# Interface mutations in a minibinder against an Exiguobacterium DinB-like protein

## The starting interface

The starting design was a helical minibinder of 79 residues, modelled against a DinB-like domain-containing protein from Exiguobacterium.

Target sequence: MAFEEVYLTAIQARFRAVREPAEQALGWLNEEQFHQTLAPDTNSVALLIQHMTNNMTSRWTDFLTTDGEKPDRNRDAEFVDQGHDKETLLTLWNDGWKLVESTLVSLTPDDLERTVLIRGEPHLVVDAIERQLAHYAYHTGQLIFLMKILLGPDFKPLTIPLPHQRH

Starting binder: MSFEELVERMLDIMSGGEPDDDDVFYDAENALKIALTLPPELAEELLRLQFTGAAEYYGVEFDEEAFEEFLEAFRERRQ

This is the structural model for those sequences.
Amino acid sequence: MAFEEVYLTAIQARFRAVREPAEQALGWLNEEQFHQTLAPDTNSVALLIQHMTNNMTSRWTDFLTTDGEKPDRNRDAEFVDQGHDKETLLTLWNDGWKLVESTLVSLTPDDLERTVLIRGEPHLVVDAIERQLAHYAYHTGQLIFLMKILLGPDFKPLTIPLPHQRH
Amino acid sequence: MSFEELVERMLDIMSGGEPDDDDVFYDAENALKIALTLPPELAEELLRLQFTGAAEYYGVEFDEEAFEEFLEAFRERRQ
Repeated sequence: MAFEEVYLTAIQARFRAVREPAEQALGWLNEEQFHQTLAPDTNSVALLIQHMTNNMTSRWTDFLTTDGEKPDRNRDAEFVDQGHDKETLLTLWNDGWKLVESTLVSLTPDDLERTVLIRGEPHLVVDAIERQLAHYAYHTGQLIFLMKILLGPDFKPLTIPLPHQRH
Repeated sequence: MSFEELVERMLDIMSGGEPDDDDVFYDAENALKIALTLPPELAEELLRLQFTGAAEYYGVEFDEEAFEEFLEAFRERRQ
């Protein structure tokens, strides 16, 4: 198996490993907890979901053929609570991750050395992918920290699945 | 040290001079605001998480000495 095929399989599993623990904990929150903040004008779970999913839409829509920073992205709106209920926030979360995962599945080995633009700057596809893995791992860390505080004793041990690899 | 000066020190340590698409500034402010409301031990745990996570994301080596110097300034501000 060529290295590129091994990498594409491994990176898909890495993104799922980032998604799944945070998604499990999101299921434990009630409606109020999605919007609760620990200090004035700080992130709620809702704001983090809004930011992450707007980033996903920008970076991963037409990933190989358009700039990773779409001209109509409204970054300021990402940090204003839009008042979404739990069902809507989970739909945004799932749709954003579906876009990421379907894009990764669509990539071929030859795509990994291609160049894409992000804010007009060239990046190898592999670099663009790794940036987003690190970015989502970073924000899911923030989500989990916040949710541990919000849930307190209701925060249960997380499972970290290895979905398609025999472990 | 003022809130703004602490944020600037956070940015220097977190990003190594290669800012993302605005996340680093917003994340630094957010983490500092929360940390100022938490009990000291939990606040310092949040800040360590913030700095180490950002260093990993931006591909910079986490500077333990700079972090400890930041914590001294943070503790002085809390007084």

Every structure here was computed, and each verdict on binding is a prediction from the modelled interface, not a measurement.

The binder sat on the target through its second and third helices. An acidic run leading into helix 2, Asp20 to Asp22, formed salt bridges with target Arg75, Arg119 and Arg131. Helix 2 then passed target His51, Phe79, Tyr138 and the loop carrying Leu38, Thr42 and Asn43. Helix 3 lay along the target helix that runs from Arg131 through Phe145.

## The acidic loop and helix 2

Round 1 introduced D21E, I34V and G53S, and the calculation was indifferent to them. Binder Glu21 kept the salt bridge to target Arg119 and exchanged Arg75 for Arg131. Binder Val34 touched target Leu38 and Thr42 as isoleucine had, while Ser53 in helix 3 met target Tyr138 more closely than glycine. The starting design remained the running best.

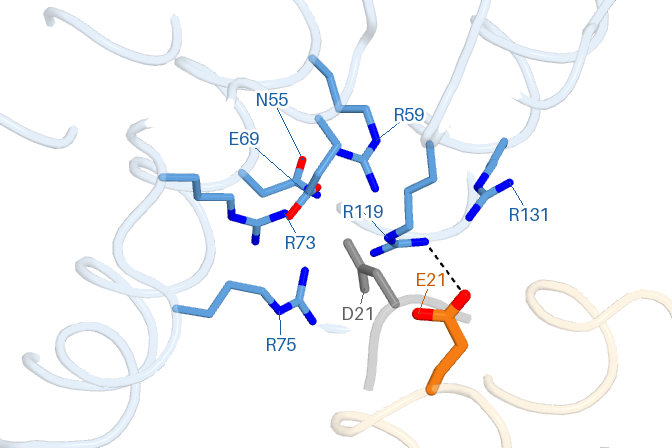
D21E near target Arg75, Arg119 and Arg131, with the old side chain gray, the new one orange and target residues blue. In every panel, a dashed line is a polar contact in that particular model; only those that persist from model to model count as bonds in the text.

D22I, Y26P and K33R, tried in round 2, were disfavored by the calculation. Binder position 22 lost its salt bridge to target Arg75, and position 26 left target Asn43 and Phe79, although Arg33 still rested on target Thr42. Proline lacks the backbone NH needed within a helix, so it may also have distorted helix 2.

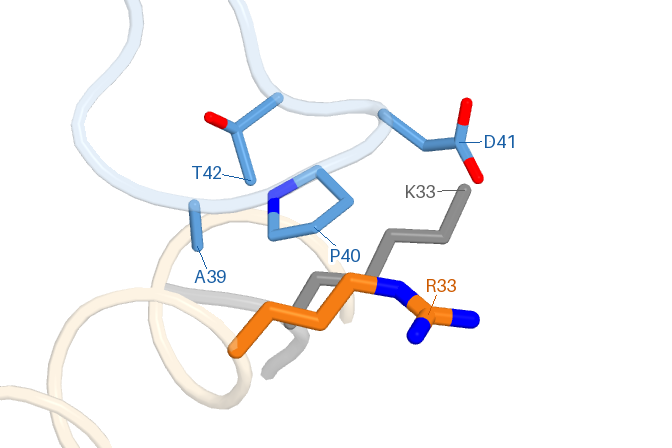
K33R beside target Ala39, Pro40, Asp41 and Thr42.

Round 3 combined M14N, D20H, D23G and Y26F, and this set was also disfavored. Binder His20 lost the salt bridge to target Arg131, Gly23 gave up the hydrogen bond to target His51, and Asn14 lost a marginal contact with target Tyr138. Without a hydroxyl, binder Phe26 kept only target Phe79. The loss of polar contacts was a plausible cause.

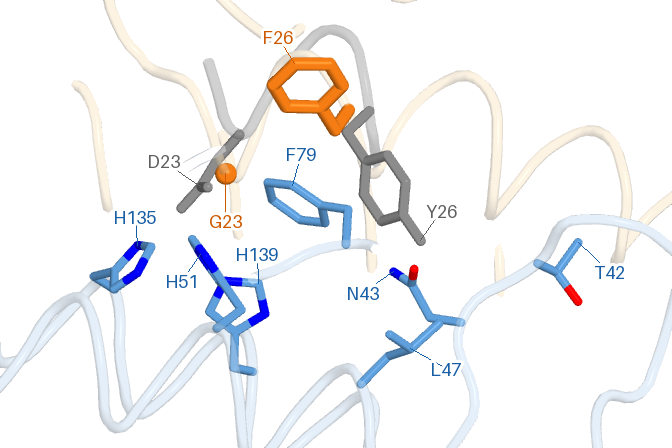
D23G and Y26F with target Asn43, His51, Phe79, His135 and His139.

In round 4, D23E with Y26N was strongly favored by the calculation and became the running best. Binder Asp23 had hydrogen-bonded only to target His51, whereas Glu23, longer by a methylene, also reached target His135 and His139. Binder Asn26 kept none of the tyrosine's contacts. The deeper reach of the carboxylate into this histidine cluster was the likelier source of the gain, although neither mutation was tested alone.

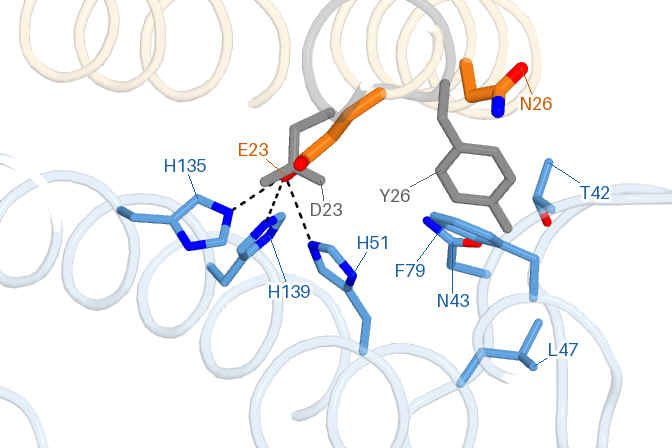
D23E and Y26N with target Asn43, His51, Phe79, His135 and His139.

## The surface around target Tyr138 and Phe145

Round 5 made L46R, L49A and E56D in helix 3, which the calculation strongly disfavored. Binder Ala49 was too short to retain leucine's contacts with target Gly141 and Phe145. Binder Arg46 still met Phe145, but Glu45 no longer did, and position 56 stayed peripheral. Thinner nonpolar cover over the target's aromatic ring probably contributed.

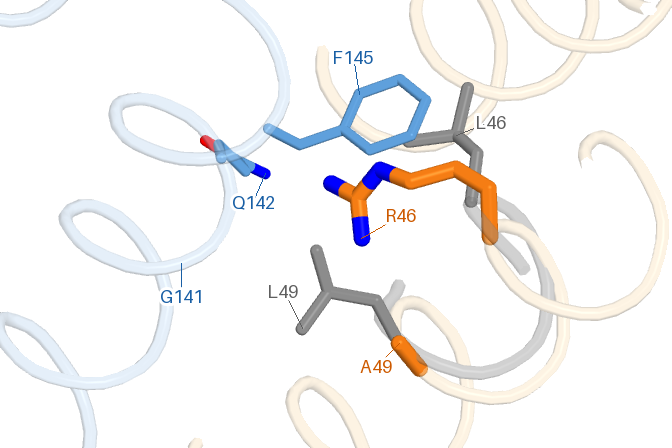
L46R and L49A beside target Gly141, Gln142 and Phe145.

The mutations of round 6, D27F and E45F, were heavily disfavored too. Binder Phe27 traded a hydrogen bond to target Tyr138 for contacts with target Leu48, His51, Phe79, His139 and Gln142. Binder Phe45 touched target Phe145 as glutamate had, but Leu49 lost that contact. A bulky ring at position 27 may have crowded polar groups without offering them hydrogen bonds.

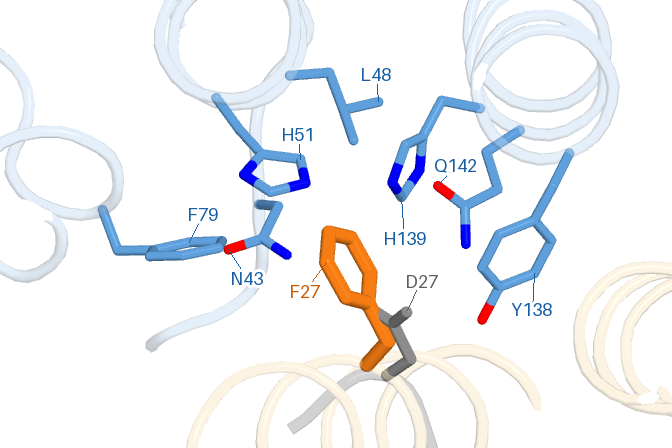
D27F among target Leu48, His51, Phe79, Tyr138, His139 and Gln142.

For round 7 the mutations were N26H, Q50E and Y57D; the calculation favored them, and all were carried forward. Binder His26 restored the hydrogen bond to target Asn43 and the contact with Phe79. Binder Glu50 kept glutamine's hydrogen bonds to target Tyr138 and Gln142 and lay closer against the latter. Binder Asp57 left target Arg131, touched Tyr138 and hydrogen-bonded to His135. Elsewhere, binder Glu23 gained a salt bridge to target Arg75, while Asp27 lost its hydrogen bond to Tyr138. No single mutation could be credited.

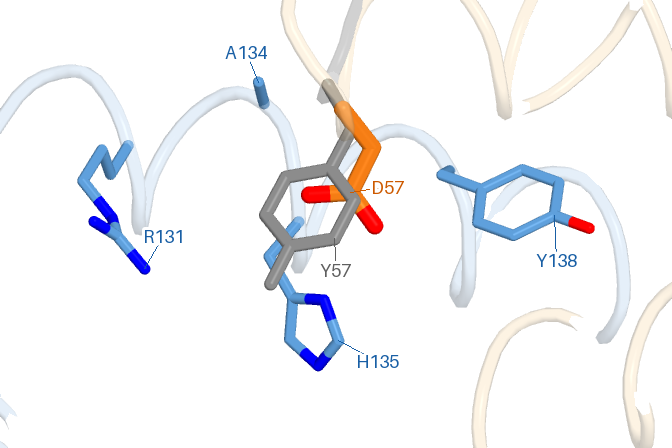
Y57D beside target Arg131, Ala134, His135 and Tyr138.

## The loop around target Thr42 and the histidine cluster

Round 8 brought D20Q, K33P, L38I and E50Y, a combination strongly disfavored by the calculation. No reliable binding mode emerged, so new contacts could not be read. Proline may have bent helix 2 where binder Lys33 had met target Thr42, and tyrosine may have been too large for the place of binder Glu50 between target Tyr138 and Gln142. Binder Asp20 had grazed target Arg119, and binder Leu38 had lain on target Phe145 and Ile149.

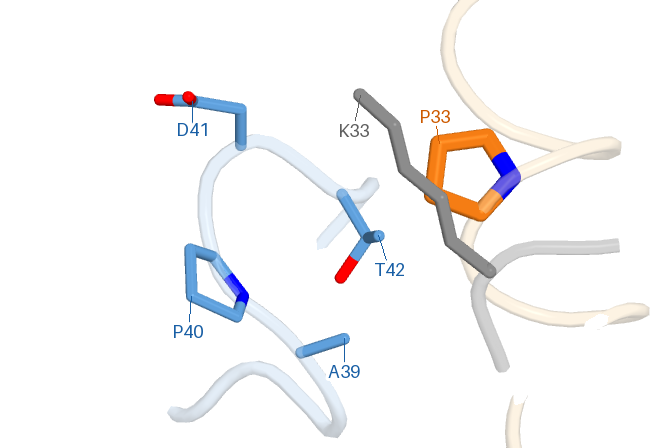
K33P beside target Ala39, Pro40, Asp41 and Thr42.

D20Y and K33H followed in round 9 and were disfavored. Binder Tyr20 lost only a faint contact with target Arg119, and His33 stayed on target Thr42. The contacts did not explain the result, though removing negative charge near the target's arginines might have mattered.

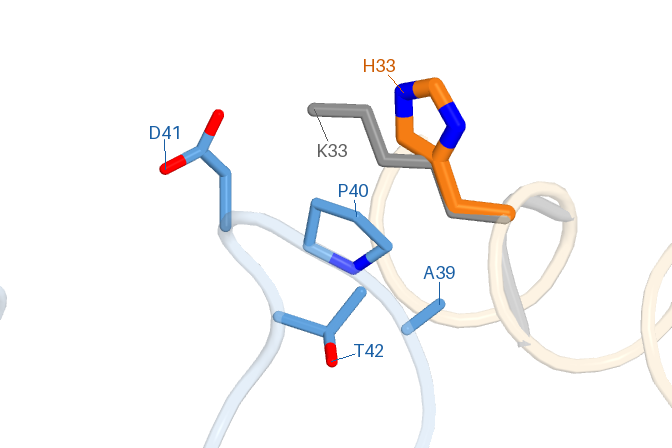
K33H beside target Ala39, Pro40, Asp41 and Thr42.

Round 10 tested E23M and L42M, which the calculation likewise disfavored. Binder Met23 lay against target His51 and Phe79 but lost the hydrogen bond to His51 and the salt bridge to Arg75. Binder Met42, previously just brushing target Phe145, reached Ile149. Length alone thus seemed insufficient at position 23, where the carboxylate probably mattered as well.

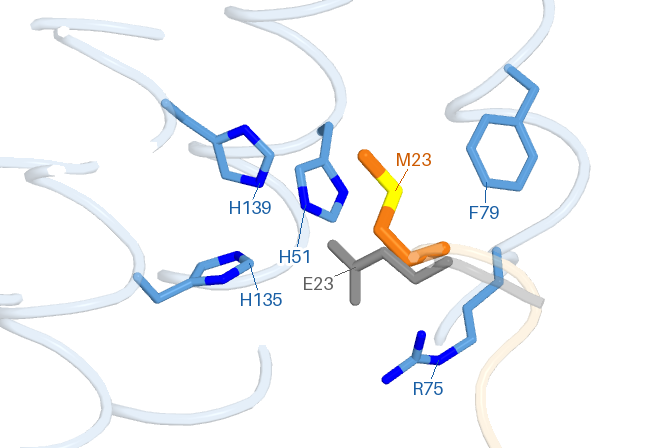
E23M with target His51, Arg75, Phe79, His135 and His139.

## Along both contacting helices

In round 11, H26F, N30S, T37V and D57Y were neither favored nor disfavored, leaving the running best unchanged. Binder Phe26 touched target Asn43 and Phe79 without a hydrogen bond, and Tyr57 gave up its bond to target His135 while regaining Arg131. Binder Ser30 preserved the hydrogen bond to the backbone of target Asn43, Val37 remained marginal, and Asp27 gained a bond to target Gln142. Either these positions were tolerant or their effects cancelled.

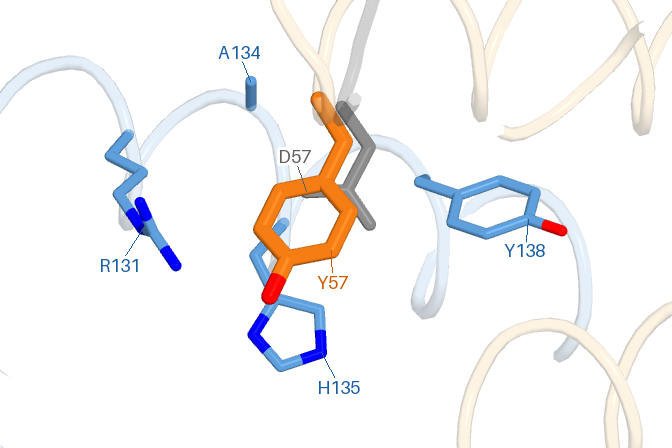
D57Y beside target Arg131, Ala134, His135 and Tyr138.

Round 12 paired D21Q with N30L and was strongly disfavored, yielding no dependable model of the complex. Glutamine removed the charge that binder Asp21 had presented to target Arg75 and Arg119. Unlike asparagine or serine, leucine at binder position 30 had no side-chain group to hydrogen-bond to the backbone of target Asn43. Either change could have been responsible.

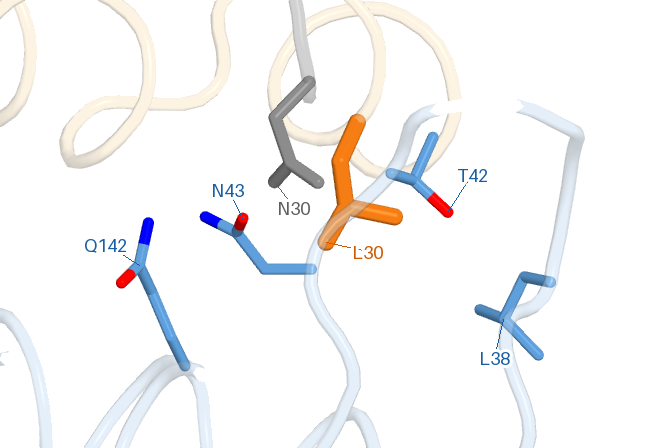
N30L beside target Leu38, Thr42, Asn43 and Gln142.

D20M, K33H, E45D and E56V made up round 13, and the calculation disfavored them by a wide margin. The shorter binder Asp45 no longer reached target Phe145, and Leu49 slipped off target Gly141. Binder Met20 had no lasting contact, His33 stayed on target Thr42, and Val56 only grazed target Ala134. The steeper decline than in round 9, which also changed positions 20 and 33, suggested an added cost along helix 3.

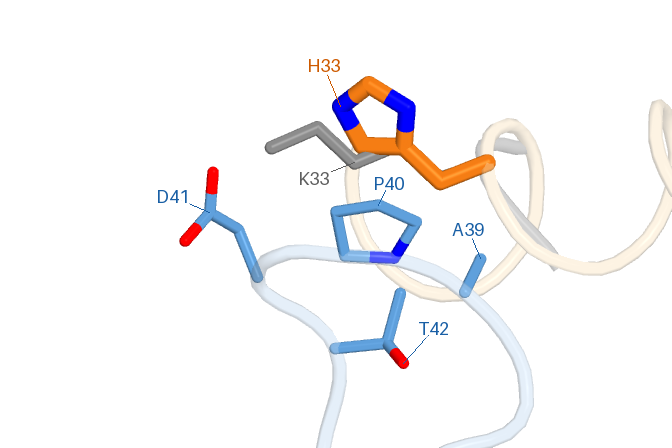
K33H with target Ala39, Pro40, Asp41 and Thr42.

Round 14 applied M14Y, H26E and D27L, which were strongly disfavored and left the binder's placement uncertain. The mutations removed the ring of binder His26 from target Asn43 and Phe79, and enlarged position 14 at the edge of target Tyr138. As in round 6, a hydrophobic residue replaced binder Asp27 against Tyr138, possibly a poor match for the polar groups nearby.

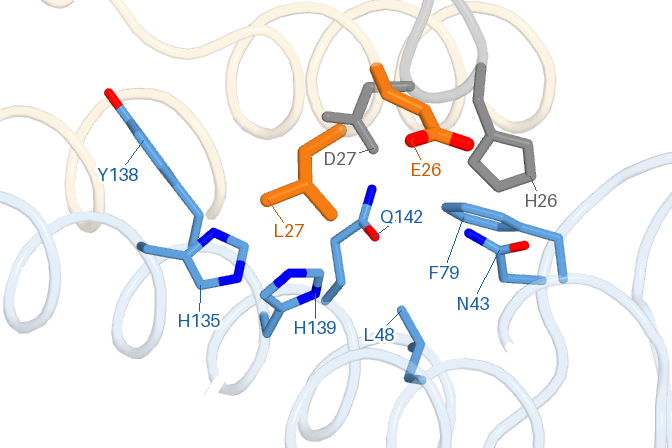
D27L and H26E with target Asn43, Phe79, Tyr138, His139 and Gln142.

With N30S, I34M, L42Q and E56A, round 15 was favored by the calculation and supplied the new running best. Binder Ser30 kept the backbone hydrogen bond to target Asn43 and shifted its packing to Thr42, while Met34 covered target Leu38 and Thr42 as before. Binder Gln42 and Ala56 stayed peripheral. Binder Asp27 gained hydrogen bonds to target Asn43 and Gln142, perhaps given room by the smaller serine, although helix 3 lost some contact with target Ala134 and Phe145. N30S had also been part of the neutral round 11, so it could not be credited alone.

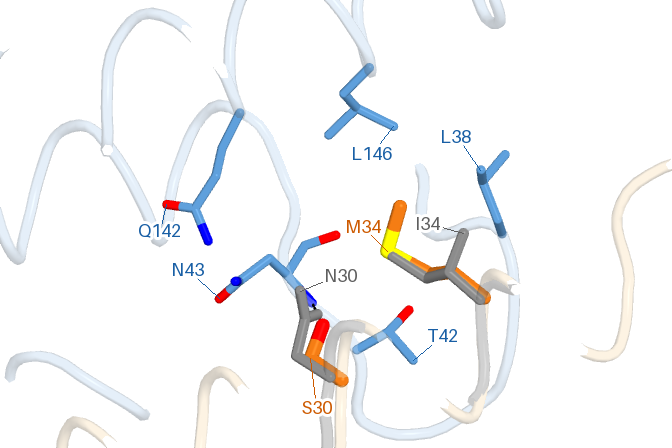
I34M and N30S beside target Leu38, Thr42, Asn43, Gln142 and Leu146.

Round 16 introduced E23D, D27I, L38D and E50V, which were strongly disfavored and gave no trustworthy complex. They shortened the binder acid that had reached target His51, His139 and Arg75, and removed the binder carboxylates bonded to target Asn43, Tyr138 and Gln142. They also put a charge where binder Leu38 had covered target Phe145. Any of these could have contributed.

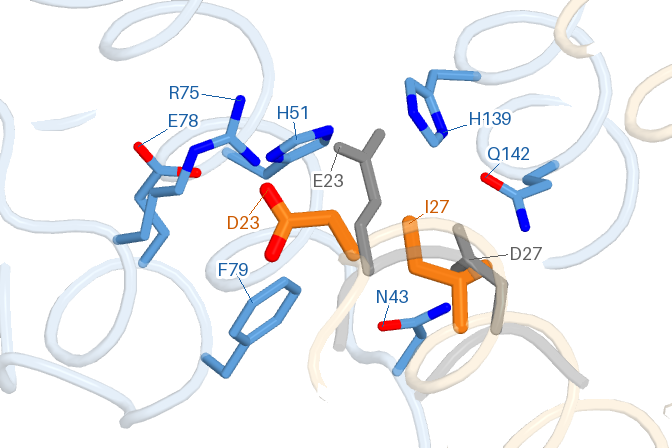
E23D and D27I, laid onto the earlier design's pose, with target Asn43, His51, Arg75, His139 and Gln142.

## The complex as a whole

The best design overall came from round 15. It differed from the start by D23E, Y26H, N30S, I34M, L42Q, Q50E, E56A and Y57D, and the calculation strongly favored it over that design, with a confidently predicted interface.

Final binder: MSFEELVERMLDIMSGGEPDDDEVFHDAESALKMALTLPPEQAEELLRLEFTGAAADYGVEFDEEAFEEFLEAFRERRQ

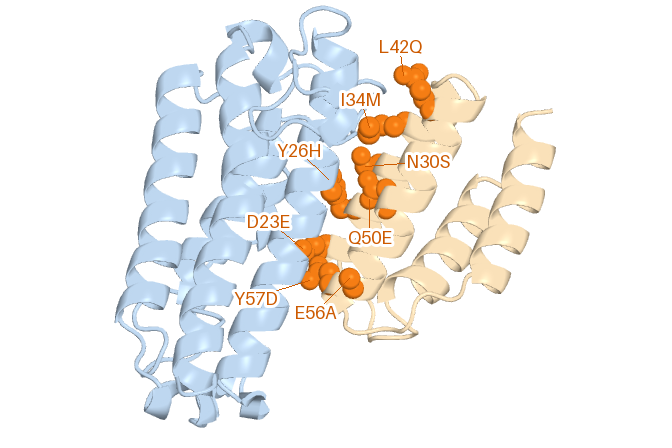
The final complex, with the target pale blue, the binder pale orange and side chains that differ from the start shown as orange spheres.

The predictions favored acidic binder side chains at the polar center of this site. Glu23 offered both reach and charge toward target His51, His139 and Arg75, while Asp27 and Glu50 between them engaged target Asn43, Tyr138 and Gln142. A compact hydrogen-bond donor, serine or asparagine, suited binder position 30 against the backbone of target Asn43. Binder positions 26 and 57 appeared more permissive, with histidine and aspartate present in the best design.

Around this center, the predictions favored nonpolar cover: an aliphatic side chain at binder position 34 over target Leu38 and Thr42, and binder Leu38, Leu46, Leu49 and the stem of Glu45 along the target surface from Gly141 to Phe145. Though always judged in combination, the changes to avoid were hydrophobic replacements at binder positions 23, 27, 30 and 50, proline within helix 2, shorter side chains at 45 and 49, and loss of negative charge from positions 20 to 22.